Q: A tyrosine, the first of an adjacent pair on a helix, sits in the site of interest on a terminase ATPase subunit N-terminal domain-containing protein from Komagataeibacter nataicola.

This is the target sequence: MMTIMNEDYRDGFVDYLITHSLLETAKKYKMSESSVVNYKNRWFTKKDHEDFKKLRKDKRQEEFMKLYYEGFSQMEIAKNMNVTRSVVTYYKQKYIDAK

The starting design is a 94-residue minibinder: MRERMRRRIEGSSRAELIRIGRFLVSLVGTSESRRAARVARRRRRELERAVRRGASREELARLVLRSLDDGFEFLPDDVPIEEFAGMFEAAAAS

Co-folded model of the target and the binder:
């Protein structure tokens, strides 16, 4: 079935989605989140998938590091990042204690 | 990895199961999928209701095993599989 976006939008869509959430991308392109995933699967190269995952992982790590060095407690970090305290413990063990 | 996590759940205490279950439900809820969000809300209600009613370790284990499957199905894009495993162990140990 034909989609409503053609390939002229491809590079812009790919670049935007790599740096923005599915929801943000859905709003920008006026489509459902499931449609965003369909275009992602259609247009992302293997490298795009890898870049997407790495950038989002790095952003999450960066957010943890920022809050940690600003002096927020583990409970405050969990609340700010919308994760459980055990996830924050994991980040501390991995990115702080392992050094 | 999935089978090792299942065995860990089967051997977990009631307190460990509650922590693991809450971690898994929370992780699924951070997925950017609306379907994942609905699943996470449903699983959270089931888990917390069971905890409140004093459900057995075995019943809690069954709920947590179901949430483990959800974690694999709805693993957020920003959580590599090896980090998921580490987070799981941290929840169990805390």
């Amino acid at each position: 079935m034909m989609t409503i976006m053609n390939e002229d939008y491809r590079d812009g869509f790919v670049d935007y989605l790599i740096t923005h959430s599915l929801l943000e991308t859905a709003k920008k392109y006026k489509m459902s989140e499931s449609s965003v995933v369909n275009y992602k699967n259609r247009w992302f190269t293997k490298k795009d998938h890898e870049d997407f995952k790495k950038l989002r992982k790095d952003k999450r790590q960066e957010e943890f590091m920022k809050l940690y060095y600003e002096g927020f407690s583990q409970m405050e970090i969990a609340k700010n990042m919308n994760v459980t305290r055990s996830v924050v413990t994991y980040y501390k063990q991995k990115y702080i204690d392992a050094k | 990895m999935r089978e090792r996590m299942r065995r860990r759940i089967e051997g977990s205490s009631r307190a460990e199961l509650i922590r693991i279950g809450r971690f898994l439900v929370s992780l699924v809820g951070t997925s950017e999928s609306r379907r994942a969000a609905r699943v996470a809300r449903r699983r959270r209600r089931e888990l917390e209701r069971a905890v409140r009613r004093g459900a057995s370790r075995e019943e809690l284990a069954r709920l947590v095993l179901r949430s483990l499957d959800d974690g694999f199905e709805f693993l957020p894009d920003d959580v590599p599989i090896e980090e998921f495993a580490g987070m799981f162990e941290a929840a169990a140990a805390s």

How do the two fit together?

A: The starting design has no reliably predicted position on the target. All structures and binding outcomes here come from computation, not measurement.

Q: What is the expected binding outcome of S33N/E83Y in the binder?

A: Probably diminished binding. Ser33 lies in a loop and Glu83 in helix 5. The binder cannot be placed with confidence before or after these substitutions, so contacts offer no explanation. The starting design remains the current lead.

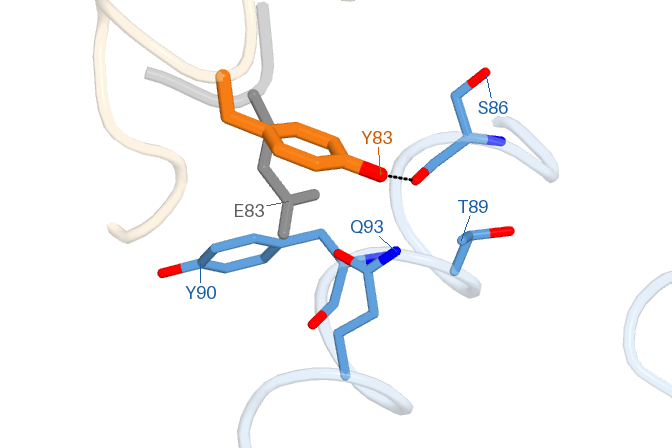
E83Y is shown near target Ser86, Thr89, Tyr90 and Gln93, with the old binder laid onto the new pose, the old side chain gray, the new one orange and target residues blue. The close-ups each come from a single predicted structure, whose polar contacts are dashed; only those that persist from model to model count as bonds in the text.

Q: So if I introduce A90V, does binding go down?

A: No, it is predicted to go up. The binder now has a defined position, with Val90 in helix 5 resting against target Ser86, Thr89 and Tyr90. Valine's two extra methyl groups plausibly fill space along this target helix that alanine leaves empty. This variant becomes the current lead.

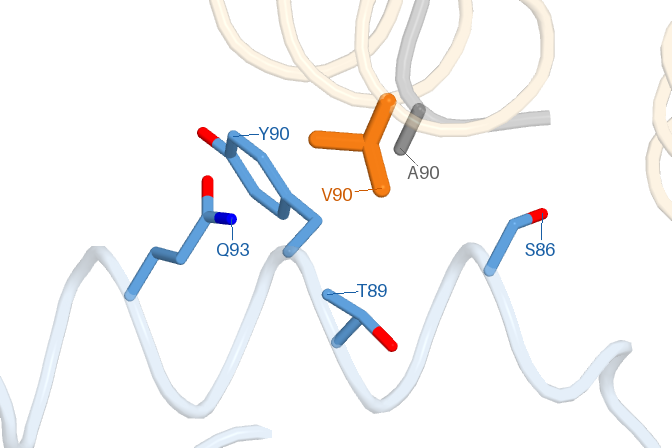
A90V is shown with target Ser86, Thr89, Tyr90 and Gln93.

Q: If we swap in F23W/D77S, does the binder hold onto the target any differently?

A: Yes, it is predicted to lose much of its hold. In the current lead, Phe23 in helix 2 meets target Val87, and loop residue Asp77 lies against target Phe52. The variant has no dependable placement. Tryptophan may be too bulky or serine too short, but their effects cannot be separated. Neither is kept.

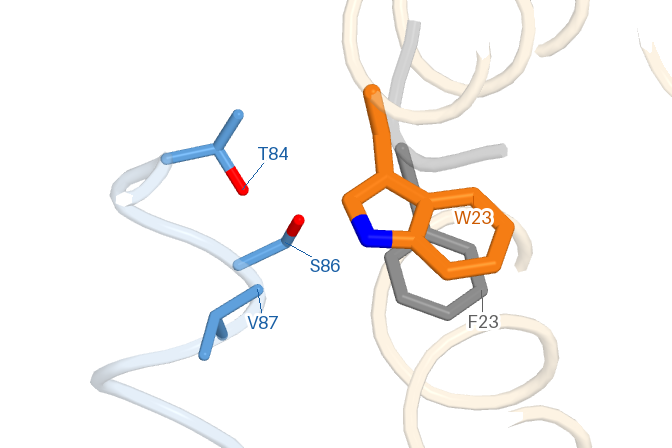
F23W is shown with target Thr84, Ser86 and Val87.

Q: Is T30M likely to hurt the interaction with the target?

A: No, it is expected to help. Thr30, in binder helix 2, only grazes target Arg60 and Asn82, whereas Met30 settles against Arg60 and Val83. The longer, flexible side chain probably reaches nonpolar surface on the valine and the arginine's stem. Binder Glu83 also gains contact with target Lys57. T30M joins A90V in the current lead.

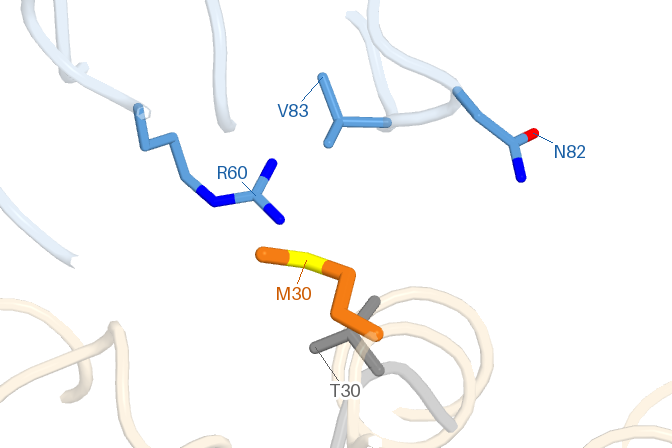
T30M is shown with target Arg60, Asn82 and Val83.

Q: Would D78K/E83D make the binder better?

A: Probably not; it looks far worse in the prediction. Binder loop residue Asp78 lies against target Arg56 and Arg60, forming a salt bridge with the latter. Binder Glu83 bridges to target Lys57 and Lys94, touches Tyr90 and hydrogen-bonds to Tyr95. The variant has no clear position and is dropped. Lysine may be repelled by the arginines, and aspartate may lack glutamate's reach, but neither can be blamed alone.

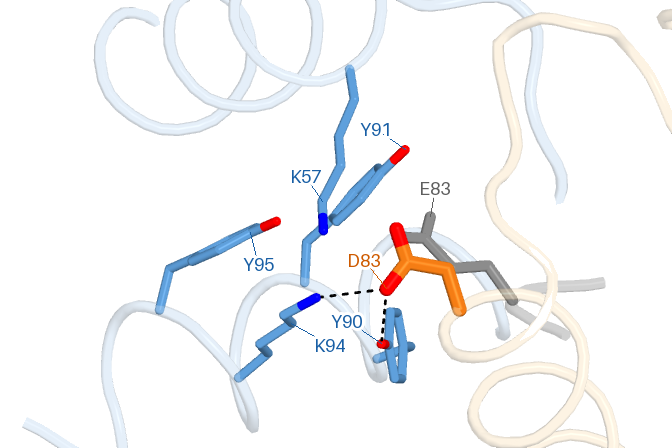
E83D is shown with target Lys57, Tyr90, Tyr91, Lys94 and Tyr95.

Q: Would D77E/P80D be considered an affinity-maturing change?

A: Yes, predicted affinity rises. Both positions lie in a binder loop. Glu77 keeps aspartate's contact with target Phe52, while Asp80 makes a salt bridge with target Lys57, which proline simply leans on. Binder Asp78 also reaches that lysine, although binder Glu83 loses its hydrogen bond to target Tyr95. The added charge pair is a plausible reason, but is not tested alone. Both substitutions enter the current lead.

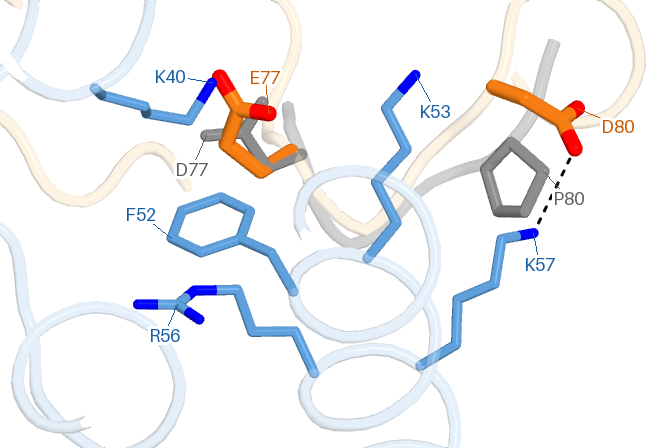
D77E/P80D is shown with target Lys40, Phe52, Lys53, Arg56 and Lys57.

Q: What binding outcome is expected of M30H?

A: Probably unchanged binding. Binder Met30 touches target Arg60 and Val83, with a backbone hydrogen bond to Arg60. Histidine instead meets target Asn82 and hydrogen-bonds to its backbone. Binder Asp78 and Glu83 gain polar links to target Arg60, while Asp78 loses some packing and binder Glu32 loses a hydrogen bond to target Leu22. These shifts may cancel out, and Met30 stays.

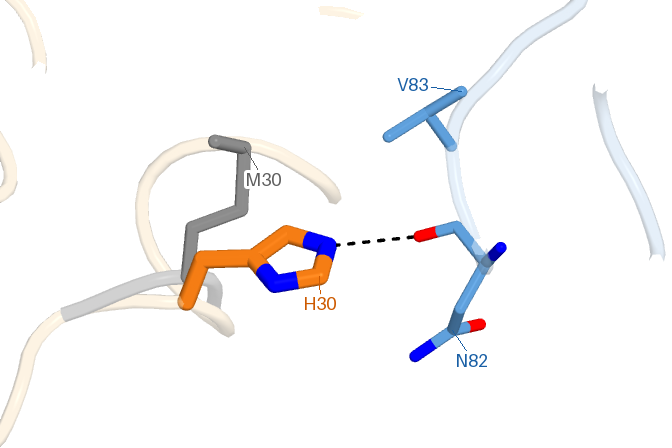
M30H is shown with target Asn82 and Val83, the old binder laid onto the new pose.

Q: If I introduce E32Q/A91N, does binding go down?

A: Yes, predicted binding drops steeply. Binder loop residue Glu32 hydrogen-bonds to the backbone of target Leu22 and forms a salt bridge with target Arg56. Ala91, in binder helix 5, just brushes target Ser86. The variant cannot be positioned reliably, perhaps because of the lost charge, the larger asparagine, or both. The current lead stands.

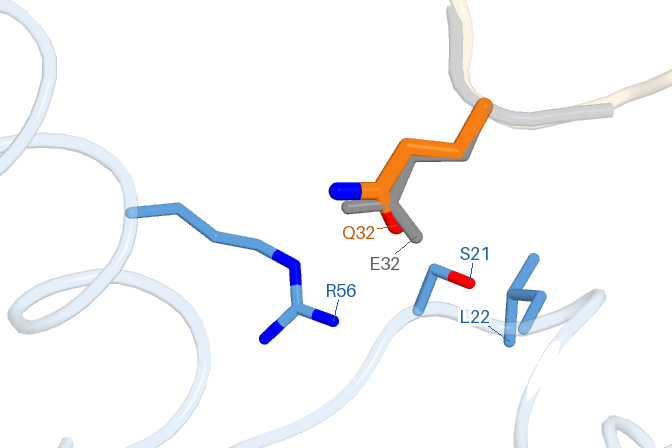
E32Q is shown with target Ser21, Leu22 and Arg56, the variant laid onto the earlier design's pose.

Q: With A91I swapped in, does the binder hold on any differently?

A: Yes, its modelled hold is far weaker. Isoleucine keeps no consistent target contact, not even alanine's light touch on target Ser86. Binder Ser26 picks up target Thr84, but binder Met30, Glu83 and Met87 lose their packing against target Arg60, Tyr90 and Val87, respectively. A bulky, branched side chain here may shift how the binder sits. Ala91 is retained.

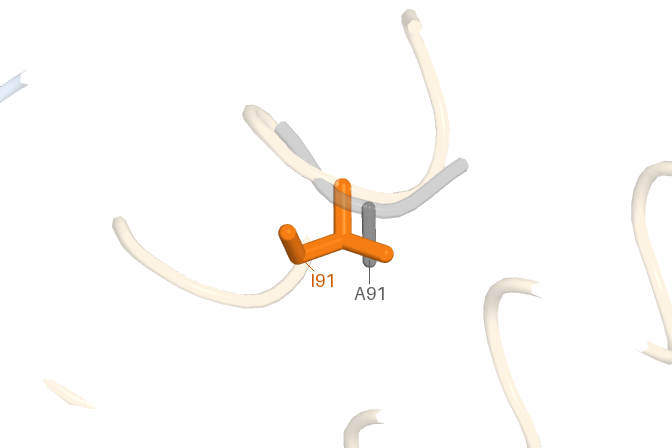
A91I is shown with the old binder laid onto the new pose and no target residue near enough to draw.

Q: Is E77M/M87A likely to harm the interaction?

A: Yes, the predicted harm is large. Binder Met77 adds target Leu22 and Lys40 to the existing Phe52 contact. In binder helix 5, however, Met87 spans target Val87, Tyr90 and Tyr91, whereas alanine reaches only Ser86 and Val87. Binder Phe23, Met30 and Asp78 also rearrange their contacts. Uncovering the tyrosines may outweigh the gains, though the paired substitutions leave that uncertain. Neither is carried forward.

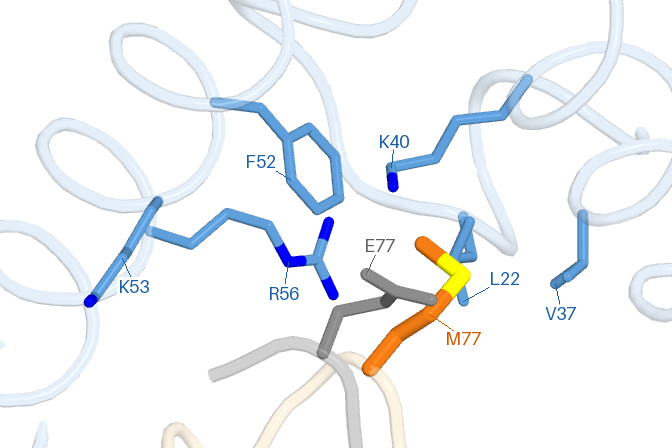
E77M is shown with target Leu22, Val37, Lys40, Phe52, Lys53 and Arg56.

Q: Would M87W improve the binder?

A: Probably not; predicted binding is worse. Tryptophan still meets target Val87 and Tyr90 but misses Tyr91. Binder Met30 and Asp78 also lose packing against target Arg60, and Asp78 against target Lys57. A rigid ring system probably follows this surface less closely than a flexible chain does, so the current lead keeps Met87.

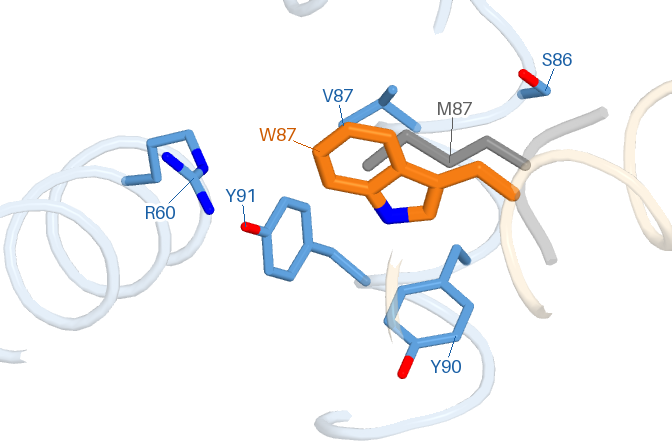
M87W is shown with target Arg60, Ser86, Val87, Tyr90 and Tyr91.

Q: Would E83Q count as affinity maturation?

A: No, computed affinity stays about flat. Binder Gln83 gives up the salt bridges to target Lys57 and Lys94, yet lies against Lys57 and Tyr90 and hydrogen-bonds to Tyr95. Glutamine has glutamate's length, which suggests that reach and hydrogen bonding can make up for charge here. Glu83 remains in the current lead.

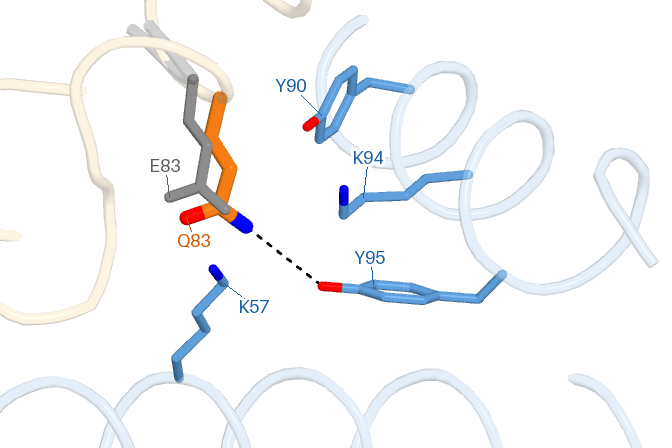
E83Q is shown with target Lys57, Tyr90, Lys94 and Tyr95.

Q: What is the expected effect of R34L/D80E on binding?

A: Probably little or none. Arg34, in binder helix 3, skims target Glu33, and leucine makes fuller contact with it. Binder Glu80 preserves the salt bridge to target Lys57, so either acid appears to reach. Binder Glu32 loses its hydrogen bond to the backbone of target Leu22. The current lead does not change.

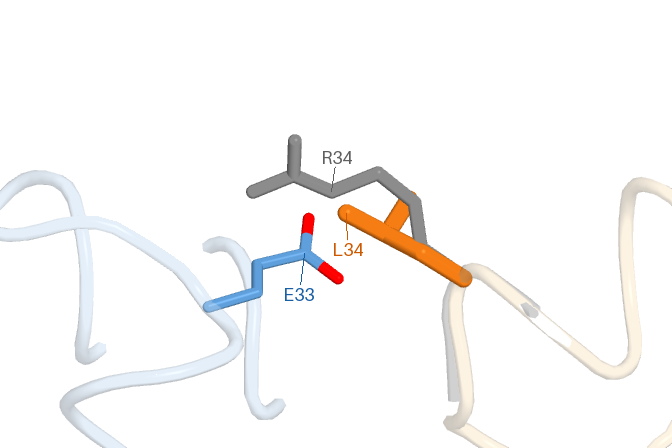
R34L is shown with target Glu33, the old binder laid onto the new pose.

Q: So if I introduce E83F/M87Y, does binding fall?

A: Yes, it is predicted to fall sharply. In the current lead, Glu83 pairs with target Lys57 and Lys94, and Met87 covers target Val87, Tyr90 and Tyr91. With both replaced, the binder finds no convincing position. Two aromatic rings may crowd this face of helix 5, though each one's share is unknown. Both are set aside.

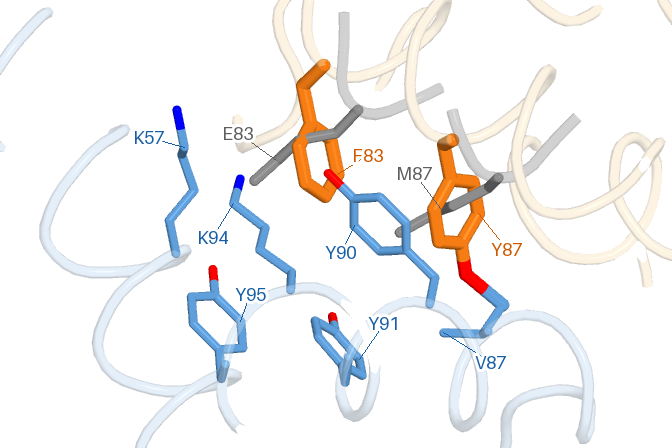
E83F/M87Y is shown with target Lys57, Val87, Tyr90, Tyr91, Lys94 and Tyr95.

Q: If we swap in E32K, does the binder's hold change?

A: Yes, it is expected to weaken greatly. Lysine rests against target Leu22 but loses glutamate's hydrogen bond there and its salt bridge to target Arg56. Packing of binder Met30 against target Arg60, and of binder Asp78 against target Lys57, also disappears. Placing a positive charge near an arginine is the likely cost. Glu32 stays.

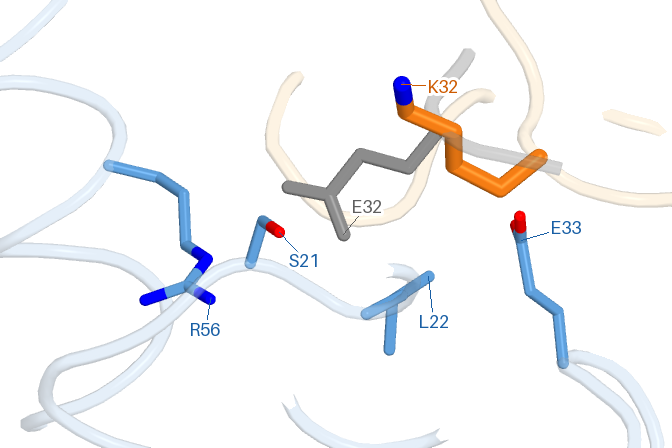
E32K is shown with target Ser21, Leu22, Glu33 and Arg56.

Q: Is M30W likely to hurt the interaction?

A: No, it is predicted to stay about the same. Binder Trp30 lies against target Arg60 and Val83, as methionine does, and adds Val87, but lacks the backbone hydrogen bond. Binder Met87 loses target Val87, and binder Asp78 loses packing against target Lys57 and Arg60. Gains and losses seem to balance, and the current lead keeps Met30.

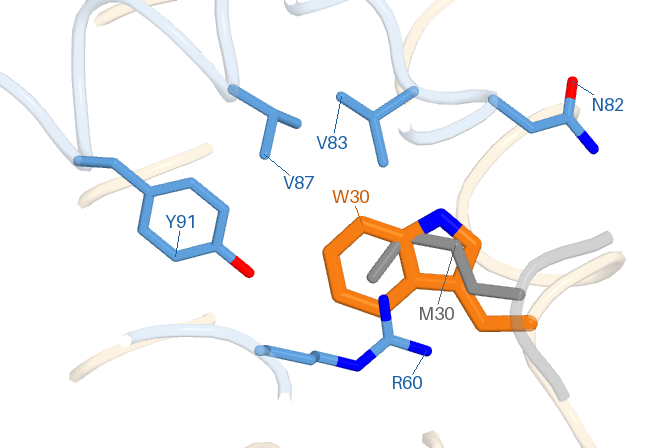
M30W is shown with target Arg60, Asn82, Val83, Val87 and Tyr91.

Q: Would A15R/F74N make the binder better?

A: Probably, yes; predicted binding improves. Neither binder position 15, in helix 2, nor position 74, in a loop, makes lasting target contact before or after. The only gain is binder Glu77 meeting target Leu22, so the effect may be indirect, and the contacts do not fully explain it. Both substitutions join the current lead.

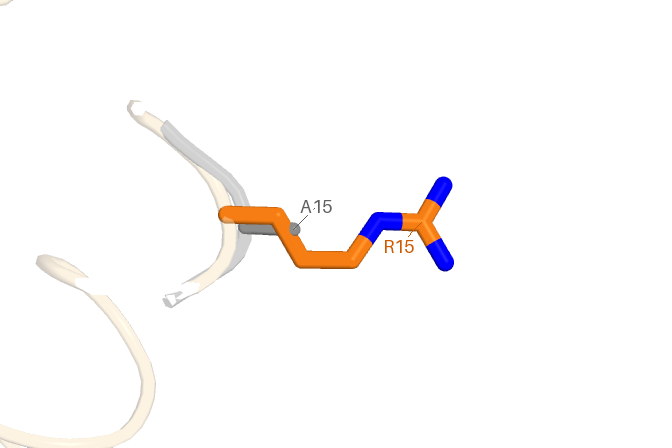
A15R is shown with no target residue near enough to draw.

Q: Which design comes out best overall?

A: The one carrying A15R/T30M/F74N/D77E/P80D/A90V. It is predicted to bind far better than the starting design, with a confidently modelled interface.

Its sequence is: MRERMRRRIEGSSRRELIRIGRFLVSLVGMSESRRAARVARRRRRELERAVRRGASREELARLVLRSLDDGFENLPEDVDIEEFAGMFEVAAAS

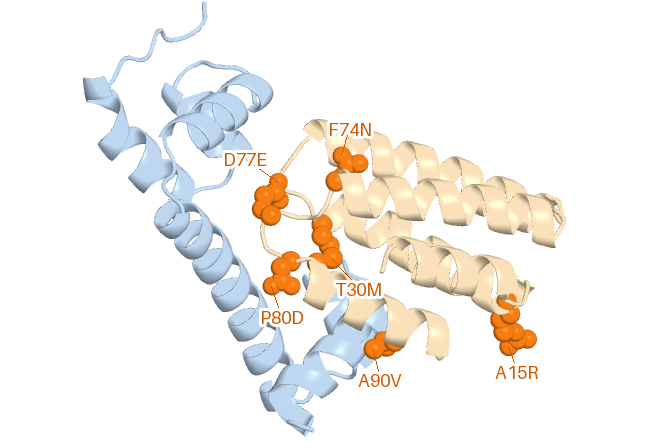
The whole final complex is shown with the target pale blue, the binder pale orange and the side chains that differ from the start as orange spheres.

Q: What does this target want from a binder?

A: The predictions favor acidic side chains facing the target's basic patch. Binder Glu32 pairs with target Arg56, Asp78 with target Arg60, Asp80 with target Lys57, and Glu83 with target Lys57 and Lys94. Position 80 appears to accept either acid, and position 83 accepts glutamine.

They also favor nonpolar side chains of fitting size around the tyrosine-bearing helix. Binder Val90 sits on target Ser86, Thr89 and Tyr90, flexible Met87 on target Val87 and both tyrosines, and Phe23 on target Val87. Binder Met30 covers target Arg60 and Val83, with histidine or tryptophan doing about as well. Elsewhere, binder Glu77 rests on target Leu22 and Phe52, and binder Arg34 on target Leu23 and Glu33.

Single substitutions in the binder argue against lysine at 32, tryptophan at 87 and isoleucine at 91. Tryptophan at 23, lysine at 78, a shorter or aromatic residue at 83, and alanine or tyrosine at 87 also look unfavorable in the predictions, though less certainly, since each appears only alongside another substitution.